Mutating a nanobody against a PucR helix-turn-helix domain protein

The target is a PucR C-terminal helix-turn-helix domain-containing protein from Bacillaceae, and the binder is a nanobody (VHH). Every structure and binding outcome here comes from computation, not from measurement.

Target sequence: MNVVFHRFRQKGFALFEELGAYTILHHLDNKEAVEFFIKRHLEPLLNYSEGKSMDLFHTLRVFLYNNGNIKNSAEELFIHRSSLLYRLEKIESLLEIDLNDADHRFNMMMAYKLYDLYYSKTTERI

Starting nanobody: QVQLVESGGGLVQAEGSLRLSCLVSGDELSNGLVGWYRQAPGKQREFVARIWASDSTDYADSVRGRFTISKDNSKKTLYLQMGSLQPEDTAVYYCRLFDRDRYWGQGTQVTVSS

Co-folded model of the target and the binder:
């Protein structure tokens, strides 16, 4: 099990049968291809590090997993709505995407799903 | 909790070499995405190098060809071998583990004198 969010029960926290796309993604064998896909879509956020308090990689994950809901995302991140909007604008600029575009959201969500599958180790299972 | 402990920083002359180490707690090194960042005085923290679980590596343009990232899973240690050092490489170097929480170490100072 990857790192458990308090929201897993609401966002497809997973019994195997409720995994959705993971039932397909789990079969991808080419680790280098998976890493290339993650890098292609998320590298600017992986490289970004203007301090611990503005974690754009985590911000985008929370936004996507909250289905783009600004209020719920800001609450989960413990920031004001205006701060979240600023971060999302910076994210769109760094990635050169439109977070309201369905294909862009799909690609970003796919990259996070793959990242979480292979790299979001749940060492503590809290 | 994940612990990251950097060491190996110090004062070195230009064109010199230095190897940084980062001890990574638990099994996080072998399965994780890990890397190095640095922050020079008055500048923002910047990406230096990253190594993936597959051992594939990424480097910032400013260090490509001079720095080599590596890891030793048996010693739970991430390394940064820095060669051809220049005064511009002077910075605090941070070890980083990419997990959901994006863990950082405390940093180790590297100072390159001309």

Residues are numbered sequentially along each chain, not by an antibody scheme, and belong to the binder unless assigned to the target.

The starting design uses both its loops and its framework. In CDR2, W52 lies against target E35, I38, K39, L46 and Y119, while R50 and D58 form salt bridges with target E43 and K39. Framework residues Y37, Q44, R45 and F47 line the target stretch from L46 to E50. CDR3 reaches target D55, F57, R61, Y115 and S120, and CDR1 touches target L46, Y119 and K121. Each mutant is made from, and compared with, the baseline, meaning the best design so far.

1. Mutant D99S, scored against the target, shows essentially no change in predicted affinity. In CDR3, the aspartate only brushes target Y115, Y119, S120 and K121, and serine brushes Y115 alone. There seems to be little to lose here, and the baseline stays.

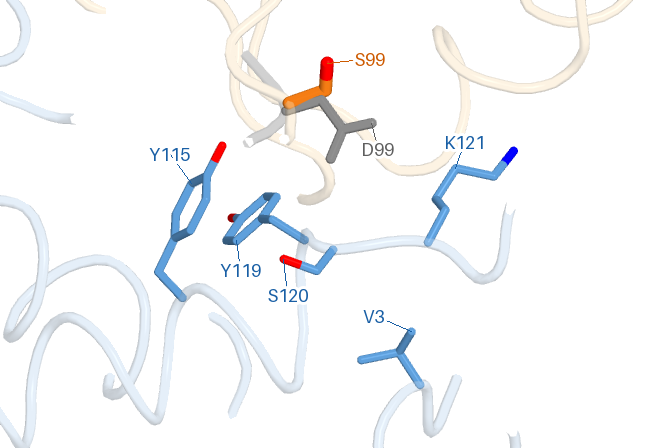
D99S near target Y115, Y119, S120 and K121, with the old side chain gray, the new one orange and target residues blue. Throughout, dashed lines are the polar contacts of just the one model drawn; a bond that most other predictions lack is treated as absent in the text.

2. Predicted affinity following F98A is about maintained. This CDR3 phenylalanine rests on target L46 and hydrogen-bonds through its backbone to target Y115, which alanine merely grazes. The contacts do not explain why the ring is so easily spared. The mutation is not kept.

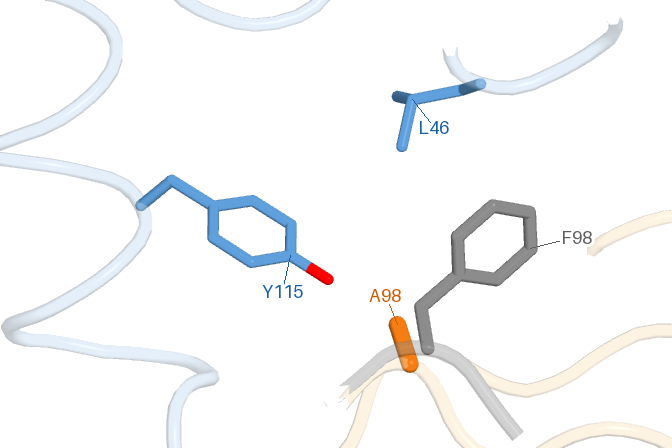
F98A with target L46 and Y115.

3. With R102S, predicted affinity is improved. The CDR3 arginine lies against target D55 and F57 and forms a salt bridge with D55. Serine instead hydrogen-bonds to D55 through both side chain and backbone. R96 takes over the salt bridge and F98 settles on target F57, suggesting that the smaller residue makes room for its neighbors. This becomes the baseline.

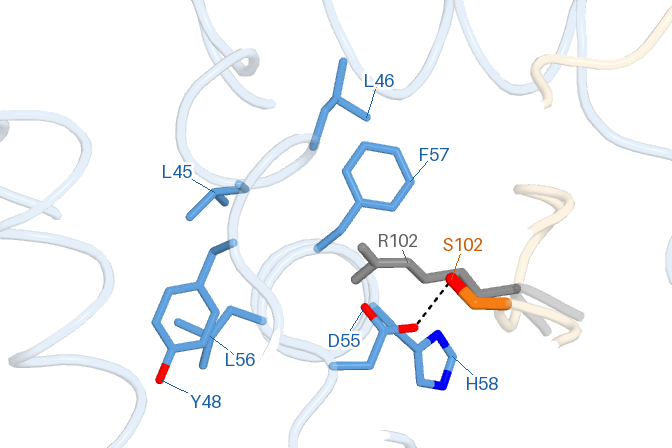
R102S with target D55, F57 and H58.

4. Mutant S54M gives a predicted loss in affinity. The CDR2 serine touches target K31 and hydrogen-bonds to target E35 through side chain and backbone. Methionine touches both residues but makes neither bond, and its bulk probably suits this charged spot poorly. It is discarded.

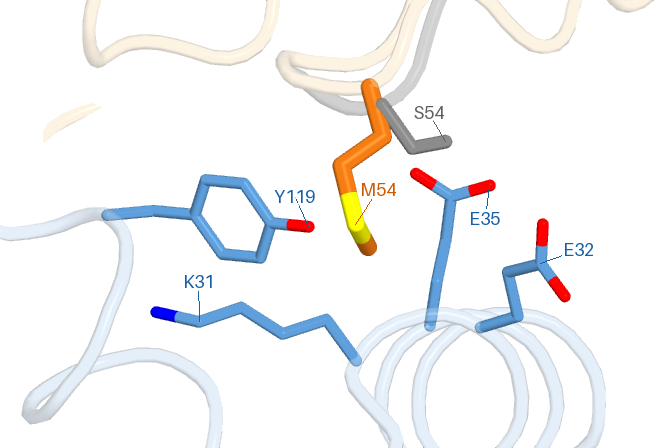
S54M with target K31 and E35.

5. Following D58N, predicted affinity decreases sharply. Asparagine still touches target K39 but cannot form the CDR2 aspartate's salt bridge with it. The shape is nearly the same, so the negative charge appears to matter, even with target E43 close by. D58 stays.

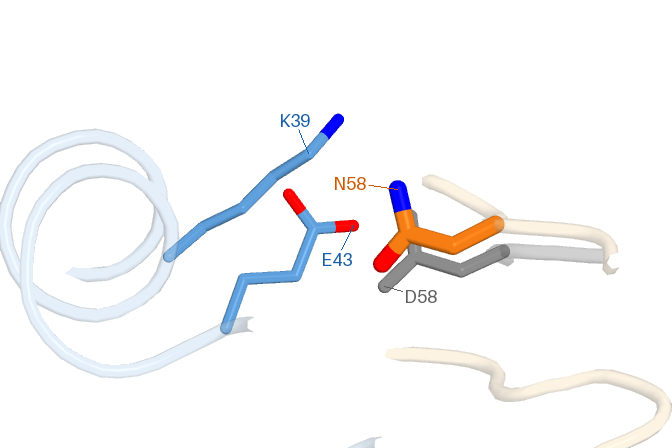
D58N with target K39 and E43.

6. For R100Y, the prediction is improved affinity. The CDR3 arginine sits against target R61, positive beside positive. Tyrosine lies against target H58, R61, S120 and T123, and its backbone hydrogen bond goes to R61 rather than H58. Trading repulsion for a broad, neutral ring plausibly explains the gain. The baseline now carries R102S and R100Y.

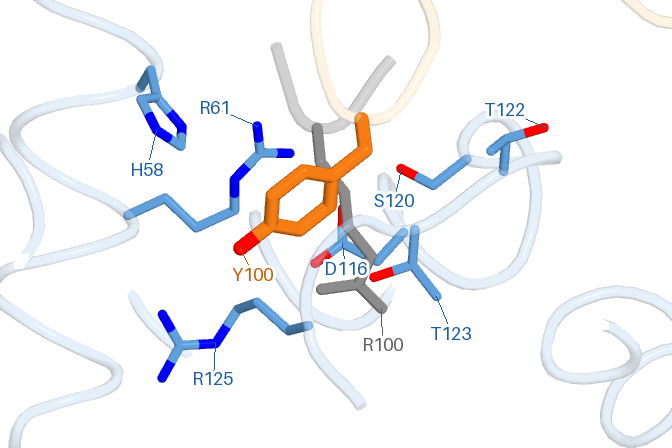
R100Y with target H58, R61, S120 and T123.

7. Mutant D58Y with Y100D shows a large predicted loss in affinity. In CDR2, Y58 gives up the salt bridge to target K39 and touches target N47. In CDR3, D100 exchanges the ring's packing for salt bridges to target R7 and R61, but nears the negative target D116. The binder shifts, breaking Y37's hydrogen bond to the target L46 backbone. Neither mutation can be blamed separately, and both are dropped.

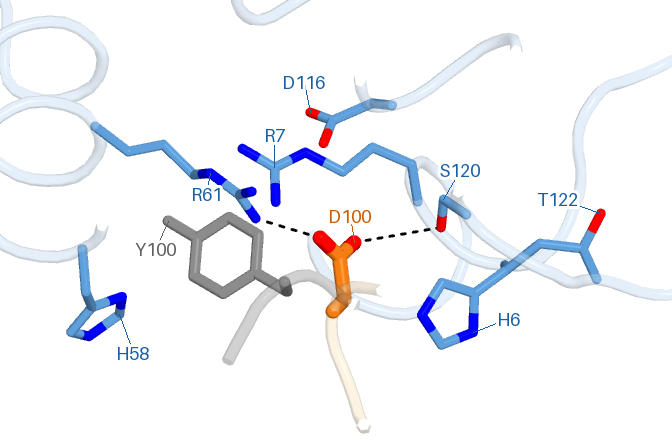
Y100D with target R7, R61, D116 and S120.

8. Predicted affinity after N31T decreases. Both side chains at this CDR1 position only skim target Y118, Y119 and K121, so local contacts do not explain the result. Elsewhere, L33 leaves target Y119 and S54 loses its backbone bond to target E35, hinting at an indirect effect. The baseline is unchanged.

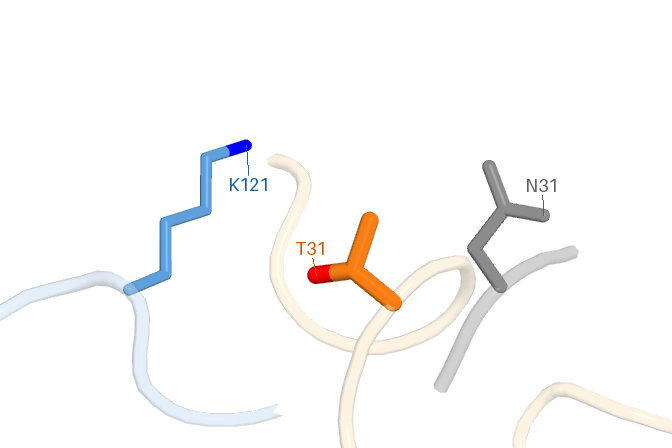
N31T beside target K121.

9. With D99S and D101Y together, predicted affinity is improved. In CDR3, S99 keeps the backbone bond to target Y115 and swaps contacts with target S120 to T122 for a hydrogen bond to target E124. D101 hardly reaches target H58 and R61, whereas Y101 packs against H58 and E124. Removing two negative charges may ease the approach to that glutamate. D99S alone made little difference, but on an earlier baseline, so the credit remains shared. Both mutations join the baseline.

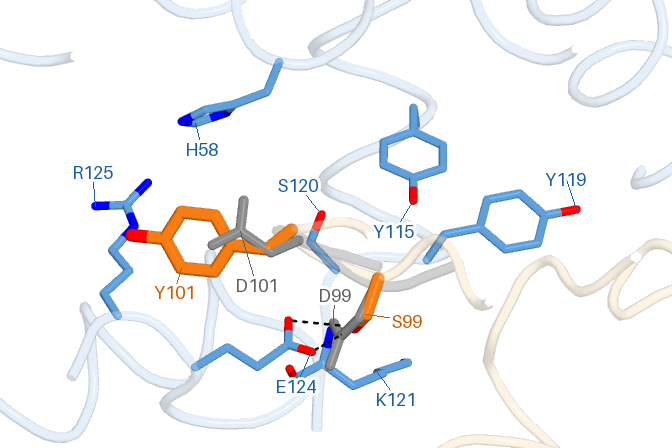
D99S and D101Y with target H58, Y115 and E124.

10. Mutant S54N brings a large predicted loss in affinity. Asparagine still hydrogen-bonds to target E35 but loses the contact with target K31, and in CDR3, S102 loses its bond to target D55. Taken with S54M, this suggests that the position needs small size as well as polarity. Serine stays.

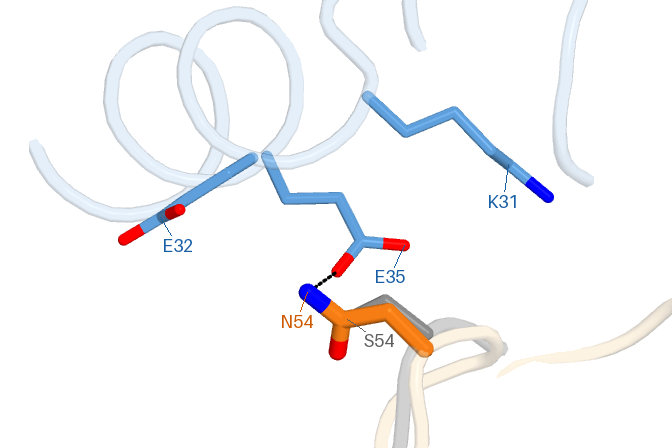
S54N with target K31 and E35.

11. Following N31T on the current baseline, predicted affinity is roughly maintained. Asparagine and threonine both rest against target K121. The same mutation was unfavorable earlier, so its effect seems to depend on the surrounding design. It is not adopted.

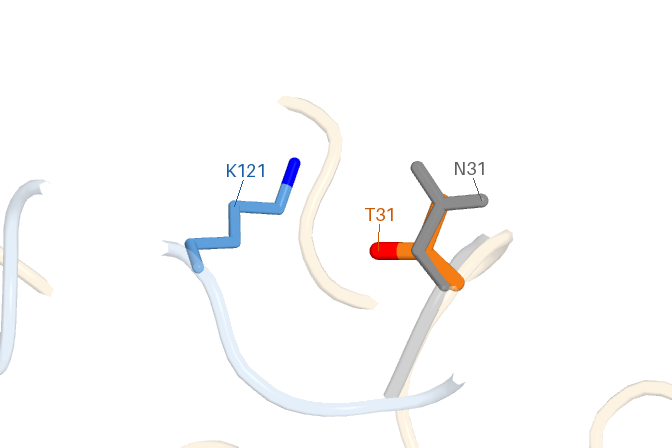
N31T next to target K121.

12. For R50I, predicted affinity is severely compromised. The CDR2 arginine forms a salt bridge with target E43, packs against target L46 and hydrogen-bonds to target N47. Isoleucine makes no lasting contact, presumably because it lacks the reach, charge and hydrogen-bond donors. R50 is retained.

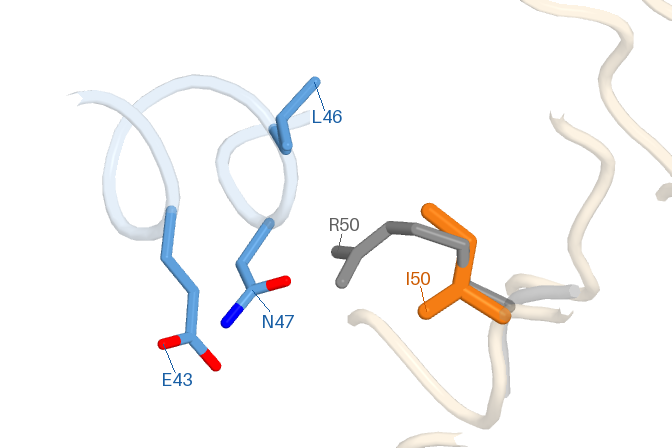
R50I with target E43, L46 and N47.

13. Mutant G32S shows little change in predicted affinity. The CDR1 glycine grazes target Y119, and serine grazes both Y119 and K121. S30 gains a backbone bond to target K121 while F98 leaves target F57, changes that may offset each other. The baseline stands.

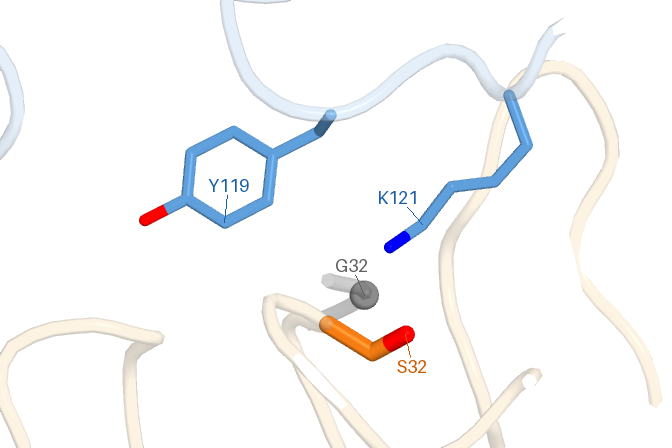
G32S with target Y119 and K121.

14. Predicted affinity following R96E with Y100N decreases steeply. Both lie in CDR3. R96 hydrogen-bonds to the target Y48 backbone, whereas glutamate finds no stable partner. N100 bonds to target S120 and K121 but gives up tyrosine's contacts with target H58, R61, E124 and R125. Either loss could be responsible, and neither mutation is kept.

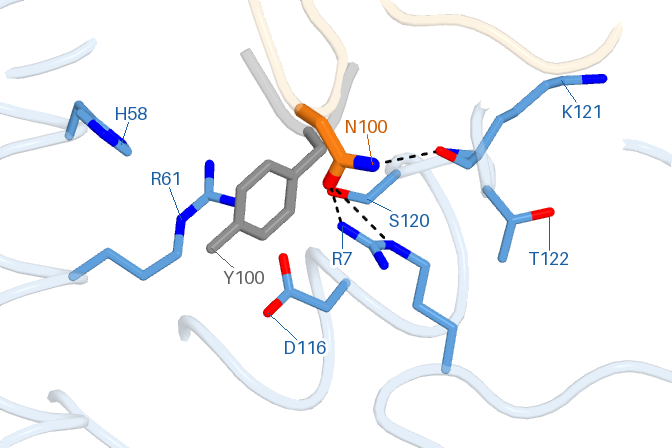
Y100N with target H58, R61, S120 and K121.

15. With S99N, predicted affinity is essentially unaltered. Asparagine keeps the backbone bond to target Y115 and loses the bond to target E124, which therefore looks dispensable. R50's salt bridge to target E43 also lapses, so that bridge alone may not explain the cost of R50I. S99 stays.

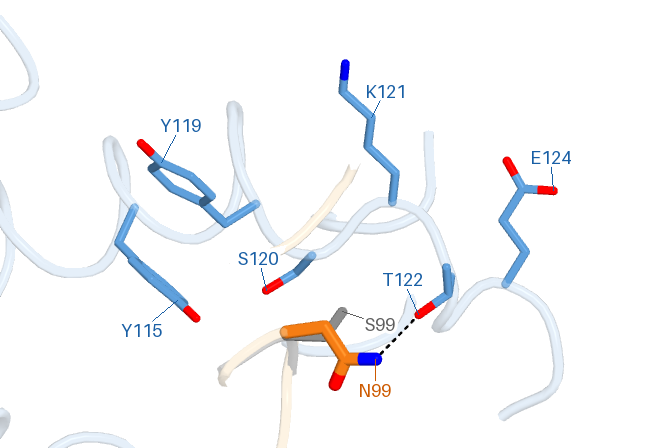
S99N with target Y115 and E124.

16. Mutant Y103F gives no appreciable change in predicted affinity. This CDR3 tyrosine only just reaches target E124, and phenylalanine has no persistent contact. The hydroxyl appears to contribute little, and the baseline is unchanged.

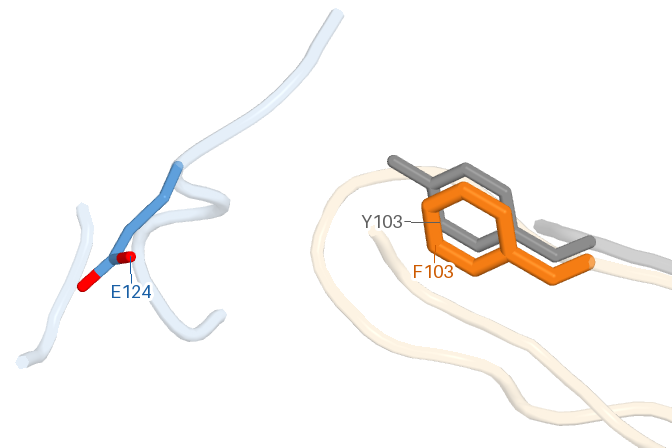
Y103F near target E124.

17. Following S54E with Y101Q, predicted affinity decreases greatly. The mutant has no reliably modelled binding position, so its contacts are unknown. In CDR2, glutamate would put bulk and negative charge where serine bonds to target E35. In CDR3, glutamine removes the ring that lay against target H58 and E124. These are only possible causes, and both mutations are dropped.

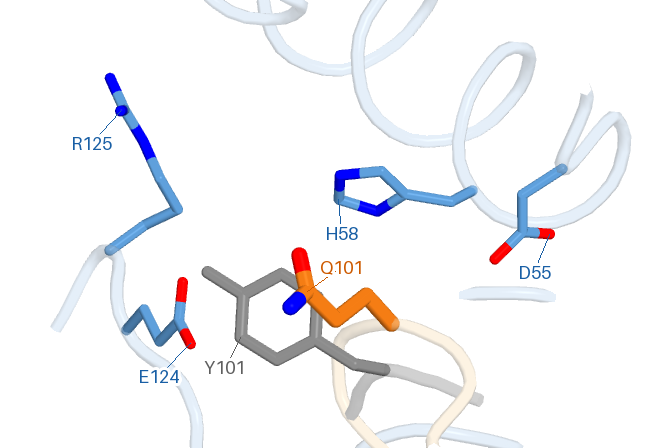
Y101Q with target H58 and E124.

18. For S99L, predicted affinity is about unaltered. Like asparagine, leucine keeps the backbone bond to target Y115 and loses the bond to target E124. Position 99 seems to work mainly through its backbone, tolerating polar and nonpolar side chains. The baseline keeps serine.

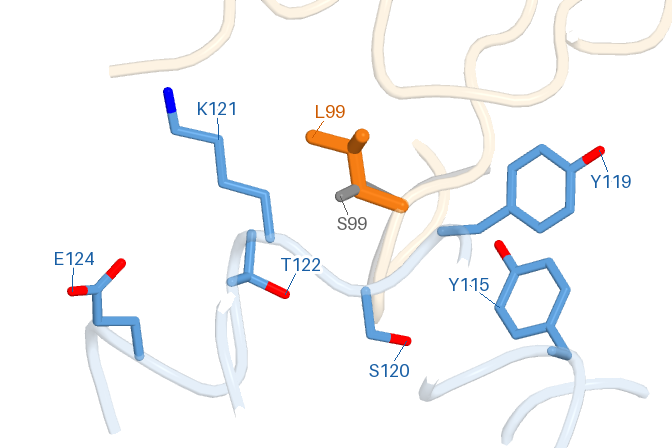
S99L with target Y115 and E124.

19. Mutant E28T with Y101S shows a predicted loss in affinity. In CDR1, threonine removes a negative charge near target E124 and touches target K121. In CDR3, S101 still meets target H58 but not E124, and S99 and Y100 also lose hold of that glutamate. Lost packing may outweigh the relief from repulsion, though the mutations are not tested apart. Neither is kept.

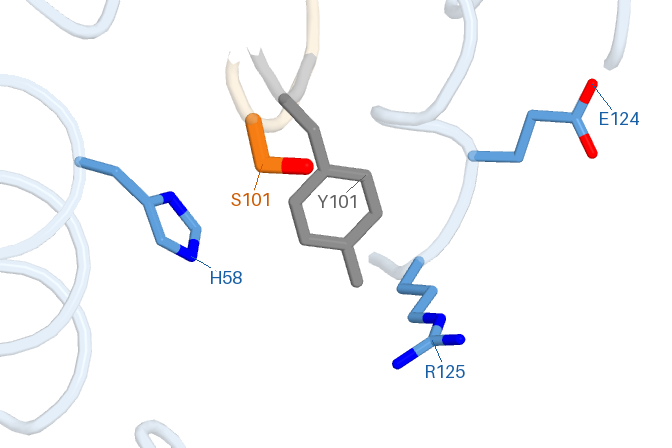
Y101S with target H58 and E124.

The best design is mutant 9, carrying D99S, R100Y, D101Y and R102S, all in CDR3. Its predicted affinity is far better than that of the starting design, and its interface is modelled with confidence.

Final nanobody: QVQLVESGGGLVQAEGSLRLSCLVSGDELSNGLVGWYRQAPGKQREFVARIWASDSTDYADSVRGRFTISKDNSKKTLYLQMGSLQPEDTAVYYCRLFSYYSYWGQGTQVTVSS

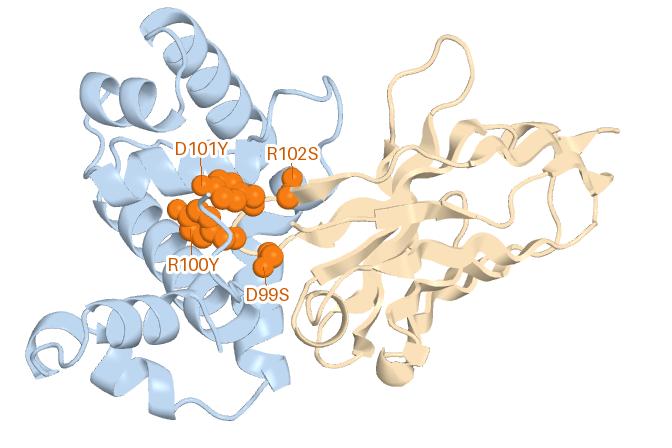
The final complex, with the target pale blue, the binder pale orange and side chains that differ from the start as orange spheres.

What does this target want from a binder? In CDR2, the predictions favor a long, positive arginine at 50 facing target E43, L46 and N47, a negative aspartate at 58 facing target K39, and a small serine at 54 beside target E35. W52 and the framework residues along target L46 to E50 also form much of the modelled interface, but are never mutated, so their preferences are untested.

In CDR3, the predictions favor neutral side chains at 99 to 102. Tyrosine at 100 covers target H58 and R61, and a small, polar serine at 102 bonds to target D55. A second tyrosine at 101, against target H58 and E124, is supported only by paired mutations. Positions 32, 98, 99 and 103 tolerate the single substitutions tried.

The predictions argue against enlarging residue 54, removing the charge at 58, replacing R50 with a short hydrophobic residue, or placing arginine at 100 beside target R61.